Mutations in an antibody Fv modelled against the nucleoid-associated protein IPM51_12750

The starting design was an antibody Fv that laid its CDR-H3 loop along a strand of the target, the Bacteroidota nucleoid-associated protein IPM51_12750. All structures and binding changes described here were computed, and none was checked by experiment.

Target sequence: MLGKMGDMYAKLKEAKKLADEIKNKLEQTLVEGEAASGDIKVQVNGNRKVLSVTIASAVQHGDKIFLEENIVKALNEALIKAEKLNEEEMKKAAGGILPGFS

Starting design: VH: QVQLVQSGAEVKKPGSSVKVSCKASGGLISKDAIGWVRQAPGQGLEWVGSVVPVLDYTNYARKFQGRVTITADKSSNIAYMELTSLRFEDTAVYYCARIRLERLSPGIYLLHAAMDVWGQGTTVTVSS VL: QSALTQPPSASGSPGQSVTISCTGTYNDFVNLVYPSWYQQHAGKVPKLMIFEVNKRPSGVPDRFSGSKSGNTASLTVSGLQAEDEADYYCSSRIGDTGFLVFGGGTKLTVL

Co-folded model of the target and the binder:
């Protein structure tokens, strides 16, 4: 029984180390979202932090509701992609280290 | 082999602006990132900022925020760094350098941290 | 002040090994991520010697090696040669925004 608990502890410690390494990789991963035919672009990192929002001049000075809705659309596209990337990286790491954990 | 060739030396007065060019050959700047690093006389290397042309994404060191603009012209394969409101302490050699951008999937890129190809440097002197 | 601390100088005789350290000093919650090392001879452009802690670009001799322990990266130059006399800079991303920073540089003298 102690050997099985020791094995599980070692796997959990390694999983935490890999999760930290994935977090560092995702910090440097850039994820794009866009809306309004590219007139609104956003960049987030793989850890779902918003890095930039770029708005074309014509959209900036146009209809307020159109601008607001398309900012939300672009952000959500980028954040969904970043979330899926995080899940894929964590699942891959868990499957390789902790079989049956998925 | 990627090479970066920068524009020539500039002498500027305080309060003016400078725009340094960085032309790539043997590779496309649209597939990677271009970073800018400066070095004042007798001093170390200092990060200025970068551009990721495929994403229209720029990142500027806080010290330069508001005074620097980094751009890229994909059609000419030239990156630019413009620094405004020049001060005497802006006297330095300005380098451009390539940072590899790895496409992981559509719209998802890993921006590496290393600058593996450097331009020859552009001396900018600010004096009255 | 740089957020990365390097000794201002280092020295060794031909054939010896020299290690240059680079320690994050700005924020204990910001670890060195993918540290790199650059060599710069007087009047020359910097050259990438080590990236991602311990990887060498093509054309860099294997007597240049890198390591990292905690928040300290190290560049080791073994079999020291006269042409290794140069300034050496570490760099890393710090903070959650991915900013790059450089260490203050180490002047390596070959005695």
């Amino acid at each position: 029984m102690l050997g099985k608990m020791g094995d599980m502890y070692a796997k959990l410690k390694e999983a935490k180390k890999l999760a930290d390494e994935i977090k560092n990789k995702l910090e440097q991963t850039l994820v794009e979202g866009e809306a309004a035919s590219g007139d609104i672009k956003v960049q987030v990192n793989g850890n779902r932090k918003v890095l930039s929002v770029t708005i074309a001049s014509a959209v900036q000075h146009g209809d307020k509701i159109f601008l607001e809705e398309n900012i939300v659309k672009a952000l959500n596209e980028a954040l969904i992609k970043a979330e899926k990337l995080n899940e894929e990286e964590m699942k891959k790491a868990a499957g390789g280290i902790l079989p049956g954990f998925s | 082999q990627v090479q970066l060739v920068q524009s020539g030396a500039e002498v500027k007065k305080p309060g003016s602006s400078v725009k340094v060019s960085c032309k790539a050959s043997g590779g496309l700047i649209s597939k990677d990132a271009i970073g800018w690093v400066r070095q004042a006389p007798g001093q170390g290397l200092e990060w200025v900022g970068s551009v990721v042309p495929v994403l229209d994404y720029t990142n500027y060191a806080r010290k330069f925020q508001g005074r620097v603009t980094i751009t890229a012209d994909k059609s000419s394969n030239i990156a630019y760094m413009e620094l405004t409101s020049l001060r005497f302490e802006d006297t330095a050699v300005y380098y451009c350098a390539r940072i590899r951008l790895e496409r992981l999937s559509p719209g998802i890129y890993l921006l590496h941290a290393a600058m593996d190809v450097w331009g020859q440097g552009t001396t900018v002197t600010v004096s009255s | 002040q740089s957020a990365l601390t390097q000794p201002p100088s280092a020295s060794g005789s031909p054939g010896q090994s020299v290690t240059i350290s680079c320690t994050g000093t700005y924020n204990d919650f910001v670890n060195l991520v993918y540290p790199s090392w650059y060599q710069q001879h007087a009047g020359k452009v910097p050259k990438l010697m080590i990236f991602e802690v311990n990887k060498r670009p093509s054309g860099v001799p294997d007597r240049f090696s890198g390591s990292k322990s905690g928040n300290t990266a190290s560049l080791t130059v073994s079999g020291l040669q006269a042409e290794d006399e140069a300034d050496y800079y570490c760099s890393s991303r710090i903070g959650d925004t991915g900013f790059l920073v450089f260490g203050g540089g180490t002047k390596l003298t070959v005695l």

Numbering is sequential along each chain. Binder residues carry VH or VL, and residues without a prefix belong to the target. The backbones of VH G107, VH Y109 and VH L111 hydrogen-bonded to those of E32, L30 and Q28, respectively, while VH I108 lay against V31. From CDR-H2, VH L55 and VH Y57 covered L30 and Q43, and VH D56 formed a salt bridge with K41. On the helix preceding the strand, VL V33 met N24, and VH L110, VL Y34 and VL R93 surrounded Q28.

The first design, VH Y109V, replaced the tyrosine whose backbone paired with L30. It was predicted to be severely damaging. The Fv shifted, and the valine backbone bonded to L98 instead, suggesting that this side chain helped to position the loop.

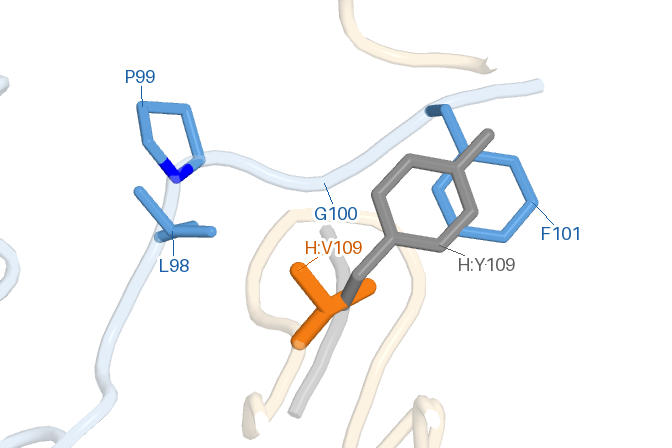
VH Y109V near L98, P99, G100 and F101, with the old binder laid onto the new pose (old side chain gray, new orange, target blue). Each close-up shows one of several predicted models, with close polar atoms joined by dashes; some don't hold up in repeat predictions, and the text doesn't count them.

VH L111V shortened a residue that bonded to the Q28 backbone and rested on L30. The mutation was predicted to be advantageous, and this design became the parent sequence. Valine kept both contacts, and neighbouring VH L110 now reached K25. Its β-branched shape favors an extended backbone, which may have suited the strand pairing.

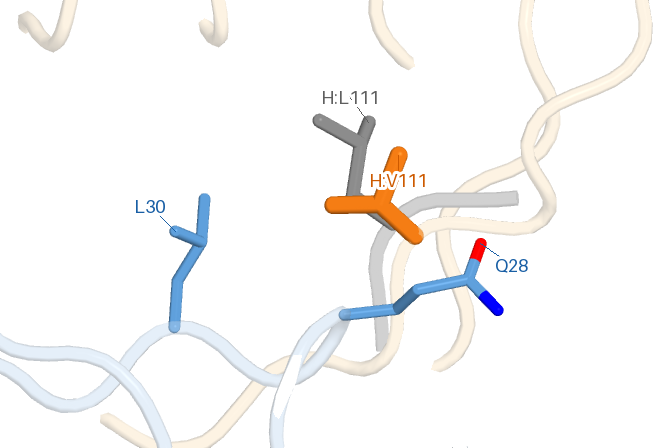
VH L111V beside Q28 and L30.

VL G98V added a side chain at a CDR-L3 position with no stable target contact. It was predicted to be tolerated, without gain, and was not kept. The valine found no steady partner either, while VL D96 came near the like-charged E27.

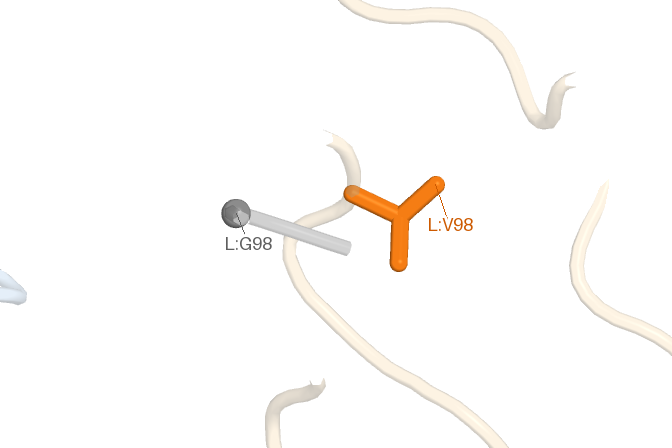
VL G98V, with the old binder laid onto the new pose and no target residue near enough to draw.

VH L110E put an acid in place of the leucine lying against K25 and Q28. Predicted binding was essentially unchanged, and the parent sequence stood. Glutamate preserved both contacts and hydrogen-bonded to Q28, perhaps just repaying the cost of partly burying a charge.

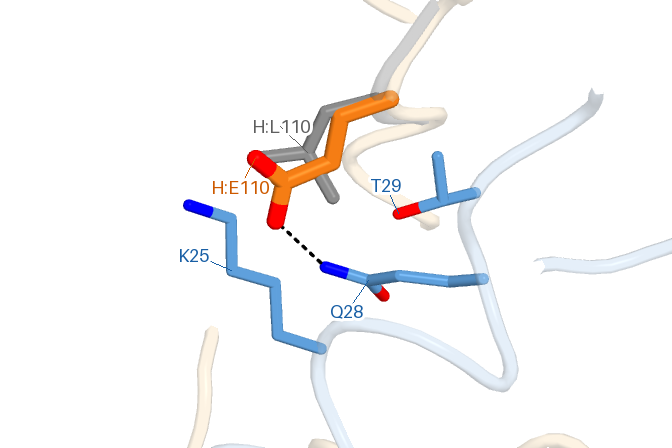
VH L110E with K25, Q28 and T29.

VH G107L enlarged the glycine paired with the E32 backbone. The prediction was severe damage, and no reliable pose emerged. Leucine may not have fitted so close to the strand, although there were no dependable contacts to show this.

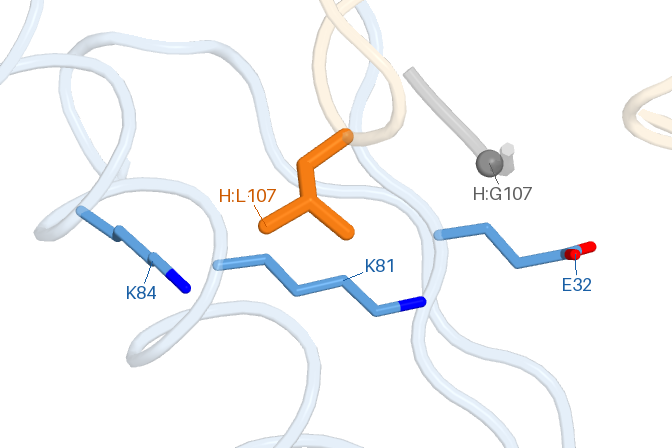
VH G107L laid onto the earlier pose, near E32, K81 and K84.

VH Y57M + VL G95S changed a tyrosine touching L30, Q43, L51 and S52 and a glycine that grazed E27. The pair was predicted to be tolerated but was not carried forward. Methionine retained all but S52, and serine settled against E27. A long nonpolar side chain seemed able to stand in for the ring, unless the serine masked a loss.

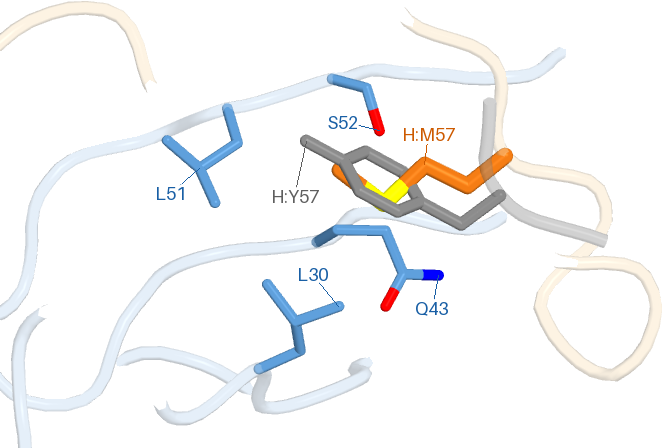
VH Y57M over L30, Q43, L51 and S52.

VH L110E + VL G98V combined the earlier mutations of the leucine on K25 and Q28 and the unengaged glycine. Together they were predicted to be advantageous, and both entered the parent sequence. Glutamate again added its hydrogen bond to Q28, and this time valine reached the hydrophobic L51. Since each had been neutral alone, the gain appeared to need both.

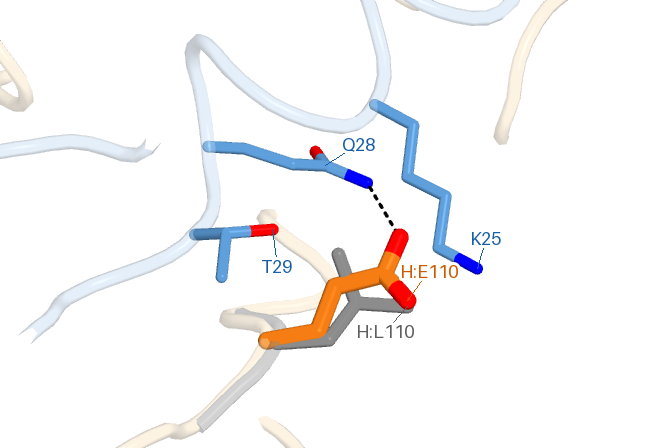
VH L110E in the combined design, with K25, Q28 and T29.

VH Y109W placed a larger ring on the residue paired with L30. This was predicted to be strongly damaging. The backbone bond survived, but VH Y57 lost L30 and Q43, and VH E110 lost K25. With valine also disfavored, the position seemed to depend on tyrosine's particular shape to seat the surrounding interface.

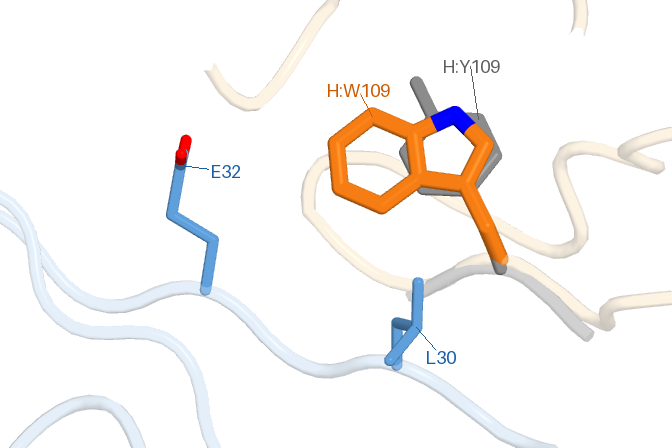
VH Y109W beside L30 and E32.

VH Y57R introduced a charge where tyrosine covered L30, Q43, L51 and S52. A large loss of binding was predicted. Arginine held only Q43, probably because its charged tip was a poor match for the target's leucines, which methionine had still covered.

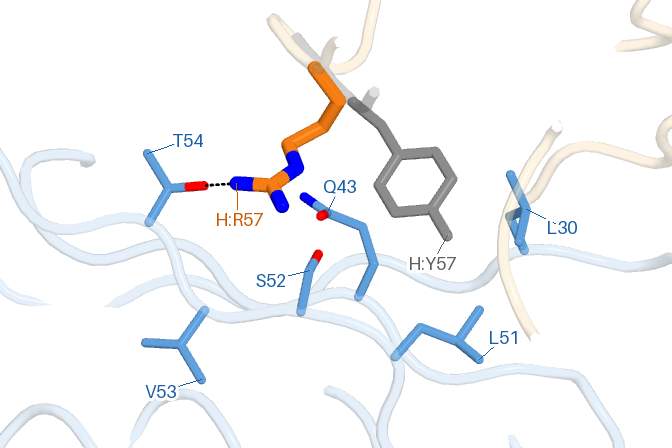
VH Y57R with L30, Q43, L51 and S52.

VH E110R + VH V111L reversed the charge beside K25 and Q28 and restored leucine where valine lay on L30. The design was predicted to be severely damaging. Both residues still hydrogen-bonded to Q28, but arginine lacked glutamate's close fit against K25 and Q28, and VH Y57 left L30. Repulsion from K25 may have compounded the removal of the favorable valine.

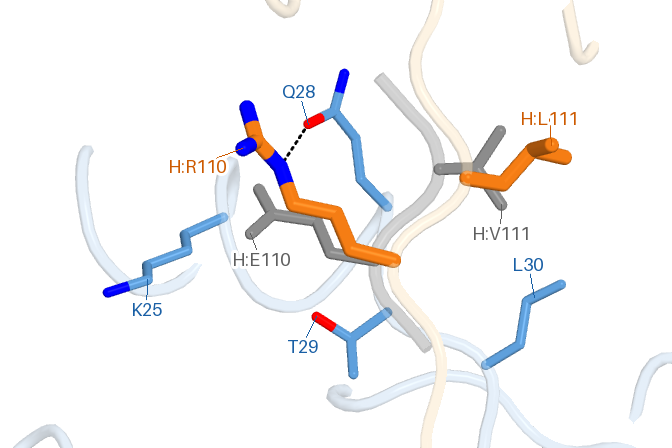
VH E110R + VH V111L along K25, Q28, T29 and L30.

VL G95N altered the glycine at the fringe of E27. It was predicted to be tolerated, leaving the parent sequence as it was. Asparagine made no lasting contact, consistent with a peripheral position.

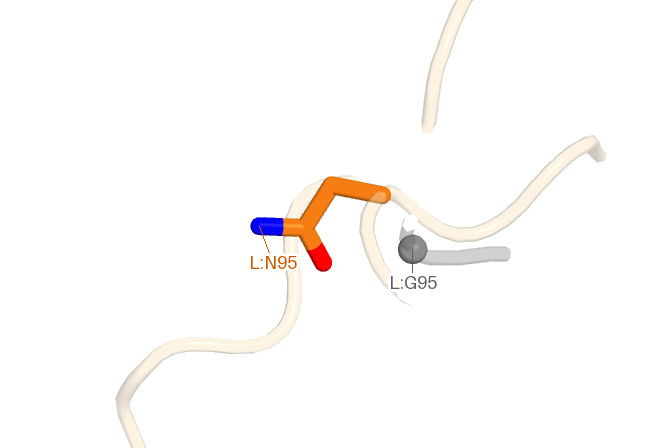
VL G95N, with no target residue near enough to draw.

VH I108N exchanged the isoleucine on V31 for a polar residue. It was predicted to be highly damaging, and the Fv could not be placed with confidence. Hydrophobic cover over V31 probably supported the adjacent backbone pairing.

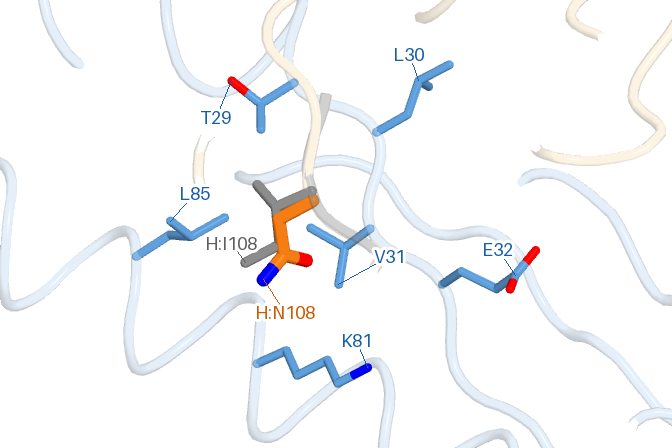
VH I108N near V31, K81 and L85.

VH A113G + VL V98Y trimmed an alanine that brushed Q28 and enlarged the valine on L51. Severe damage was predicted. Tyrosine lay against Q28, L30 and L51 and hydrogen-bonded to the backbone from E27 to L30, whereas glycine made no steady contact and VH E110 no longer pressed on Q28. The added contacts did not explain the result, and neither mutation could be blamed alone.

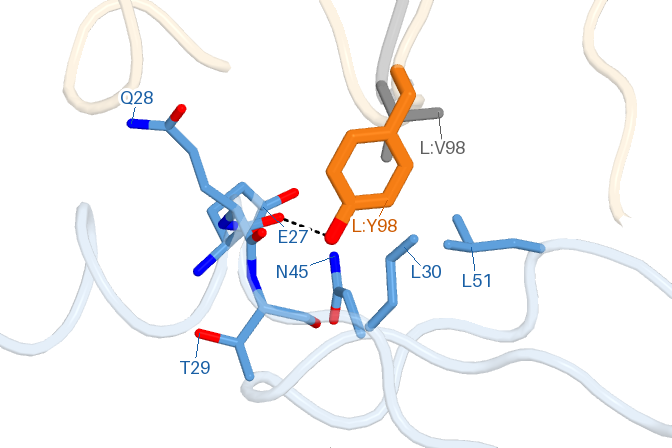
VL V98Y among E27, Q28, T29, L30 and L51.

VH A113Y gave that same lightly touching alanine an aromatic ring. The mutation was predicted to be advantageous and joined the parent sequence. Tyrosine lay against Q28, which gained hydrogen bonds from VL R93 and the VH V111 backbone. Enclosing this glutamine apparently outweighed the loss of packing between VH E110 and Q28 and between VL D96 and K49.

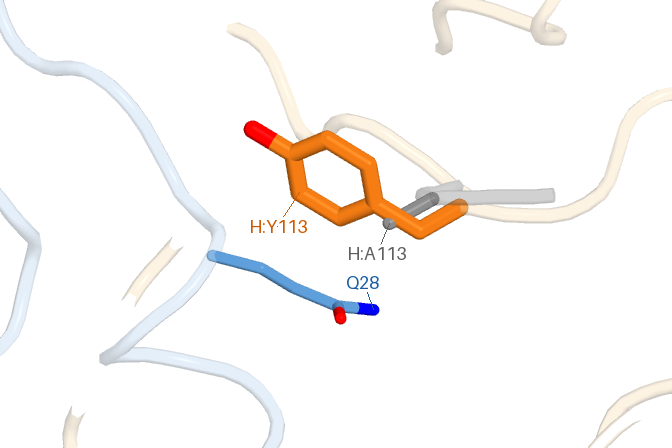
VH A113Y beside Q28.

VH G107S + VH V111Y enlarged the glycine paired with E32 and the valine contacting Q28 and L30. This combination was predicted to be strongly damaging. The strand pairing persisted, serine touched E32 and bonded to K81, and the VH L55 backbone bonded to Q43. However, Q28 lost its bond to VH E110 and its newer bond to the VH 111 backbone, and VL Y34 left N24. Bulk may have distorted the loop, though neither mutation was tested alone.

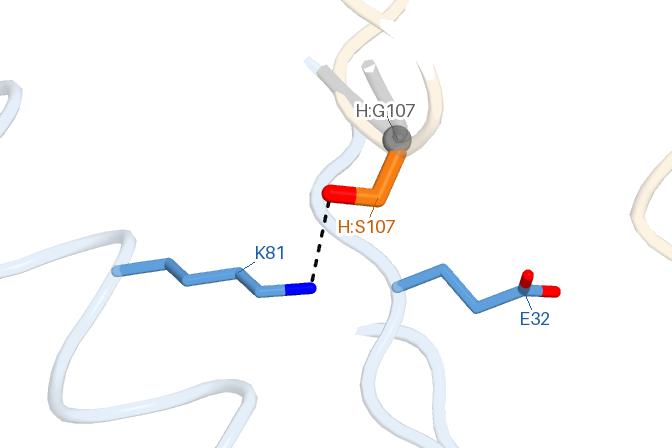
VH G107S with E32 and K81.

VH Y57G + VL R93L removed the ring over L30, Q43 and L51, along with an arginine that touched E27 and bonded to Q28 and the N24 backbone. The pair was predicted to be damaging. Glycine scarcely reached Q43, leucine merely rested on Q28, and VH V111 lost its newer bond to Q28. Contacts gained elsewhere, including a salt bridge from VH D56 to K41, evidently did not compensate.

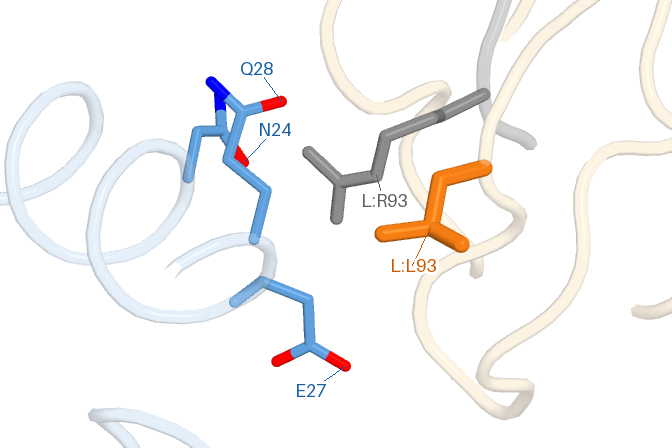
VL R93L near N24, E27 and Q28.

VH Y57F + VH E110L removed the hydroxyl from that tyrosine and the acid that touched K25 and bonded to Q28. The design was predicted to be damaging. Phenylalanine traded L51 for S52, leucine lay on K25 and Q28 without a hydrogen bond, and VL R93 also lost its bond to Q28. A weaker polar network at Q28 was a plausible cause, but the hydroxyl's share was not isolated.

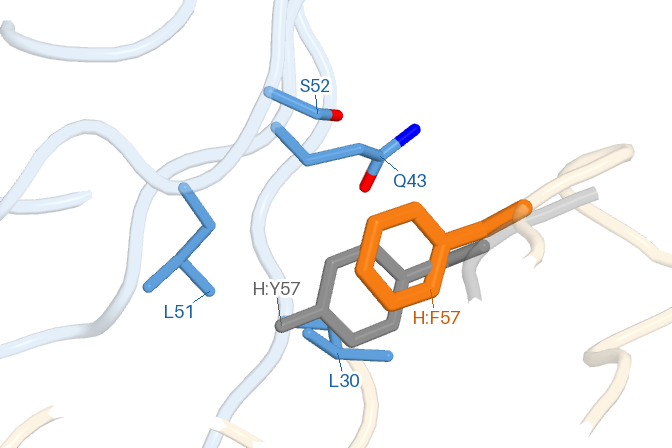
VH Y57F over L30, Q43, L51 and S52.

The best design overall was VH L110E + VH L111V + VH A113Y + VL G98V. It had a confidently modelled interface and was predicted to bind far better than the starting design.

Final design: VH: QVQLVQSGAEVKKPGSSVKVSCKASGGLISKDAIGWVRQAPGQGLEWVGSVVPVLDYTNYARKFQGRVTITADKSSNIAYMELTSLRFEDTAVYYCARIRLERLSPGIYEVHYAMDVWGQGTTVTVSS VL: QSALTQPPSASGSPGQSVTISCTGTYNDFVNLVYPSWYQQHAGKVPKLMIFEVNKRPSGVPDRFSGSKSGNTASLTVSGLQAEDEADYYCSSRIGDTVFLVFGGGTKLTVL

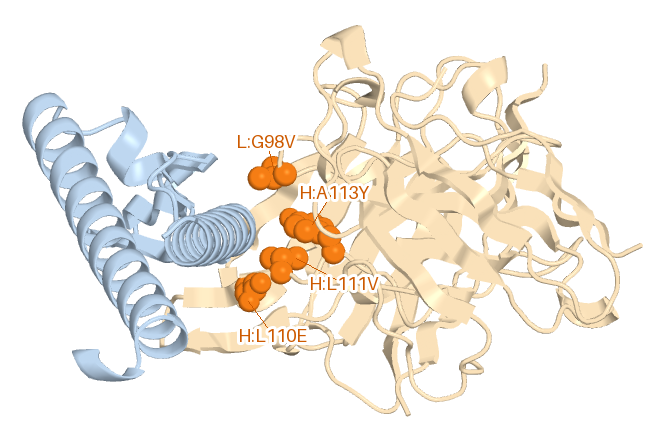
The whole final complex, with the target pale blue, the binder pale orange and the mutated side chains as orange spheres.

Taken together, the predictions favored a binder that paired its CDR-H3 backbone with the target from Q28 to E32, using glycine at VH 107, hydrophobic isoleucine at VH 108, tyrosine at VH 109 and compact valine at VH 111. They favored enclosing Q28 with an aromatic ring at VH 113 and hydrogen bonds from VH E110 and VL R93, with the glutamate's benefit appearing alongside valine at VL 98. The L30 and L51 patch was best served by sizeable uncharged residues such as VH L55 and VH Y57, while VL 95 accepted small polar substitutions. The predictions argued against replacing VH Y109, bulk at VH 107, a polar residue at VH 108 and arginine at VH 57. Less certainly, because they arose only in paired mutations, arginine at VH 110 and tyrosine at VH 111 or VL 98 were also best avoided.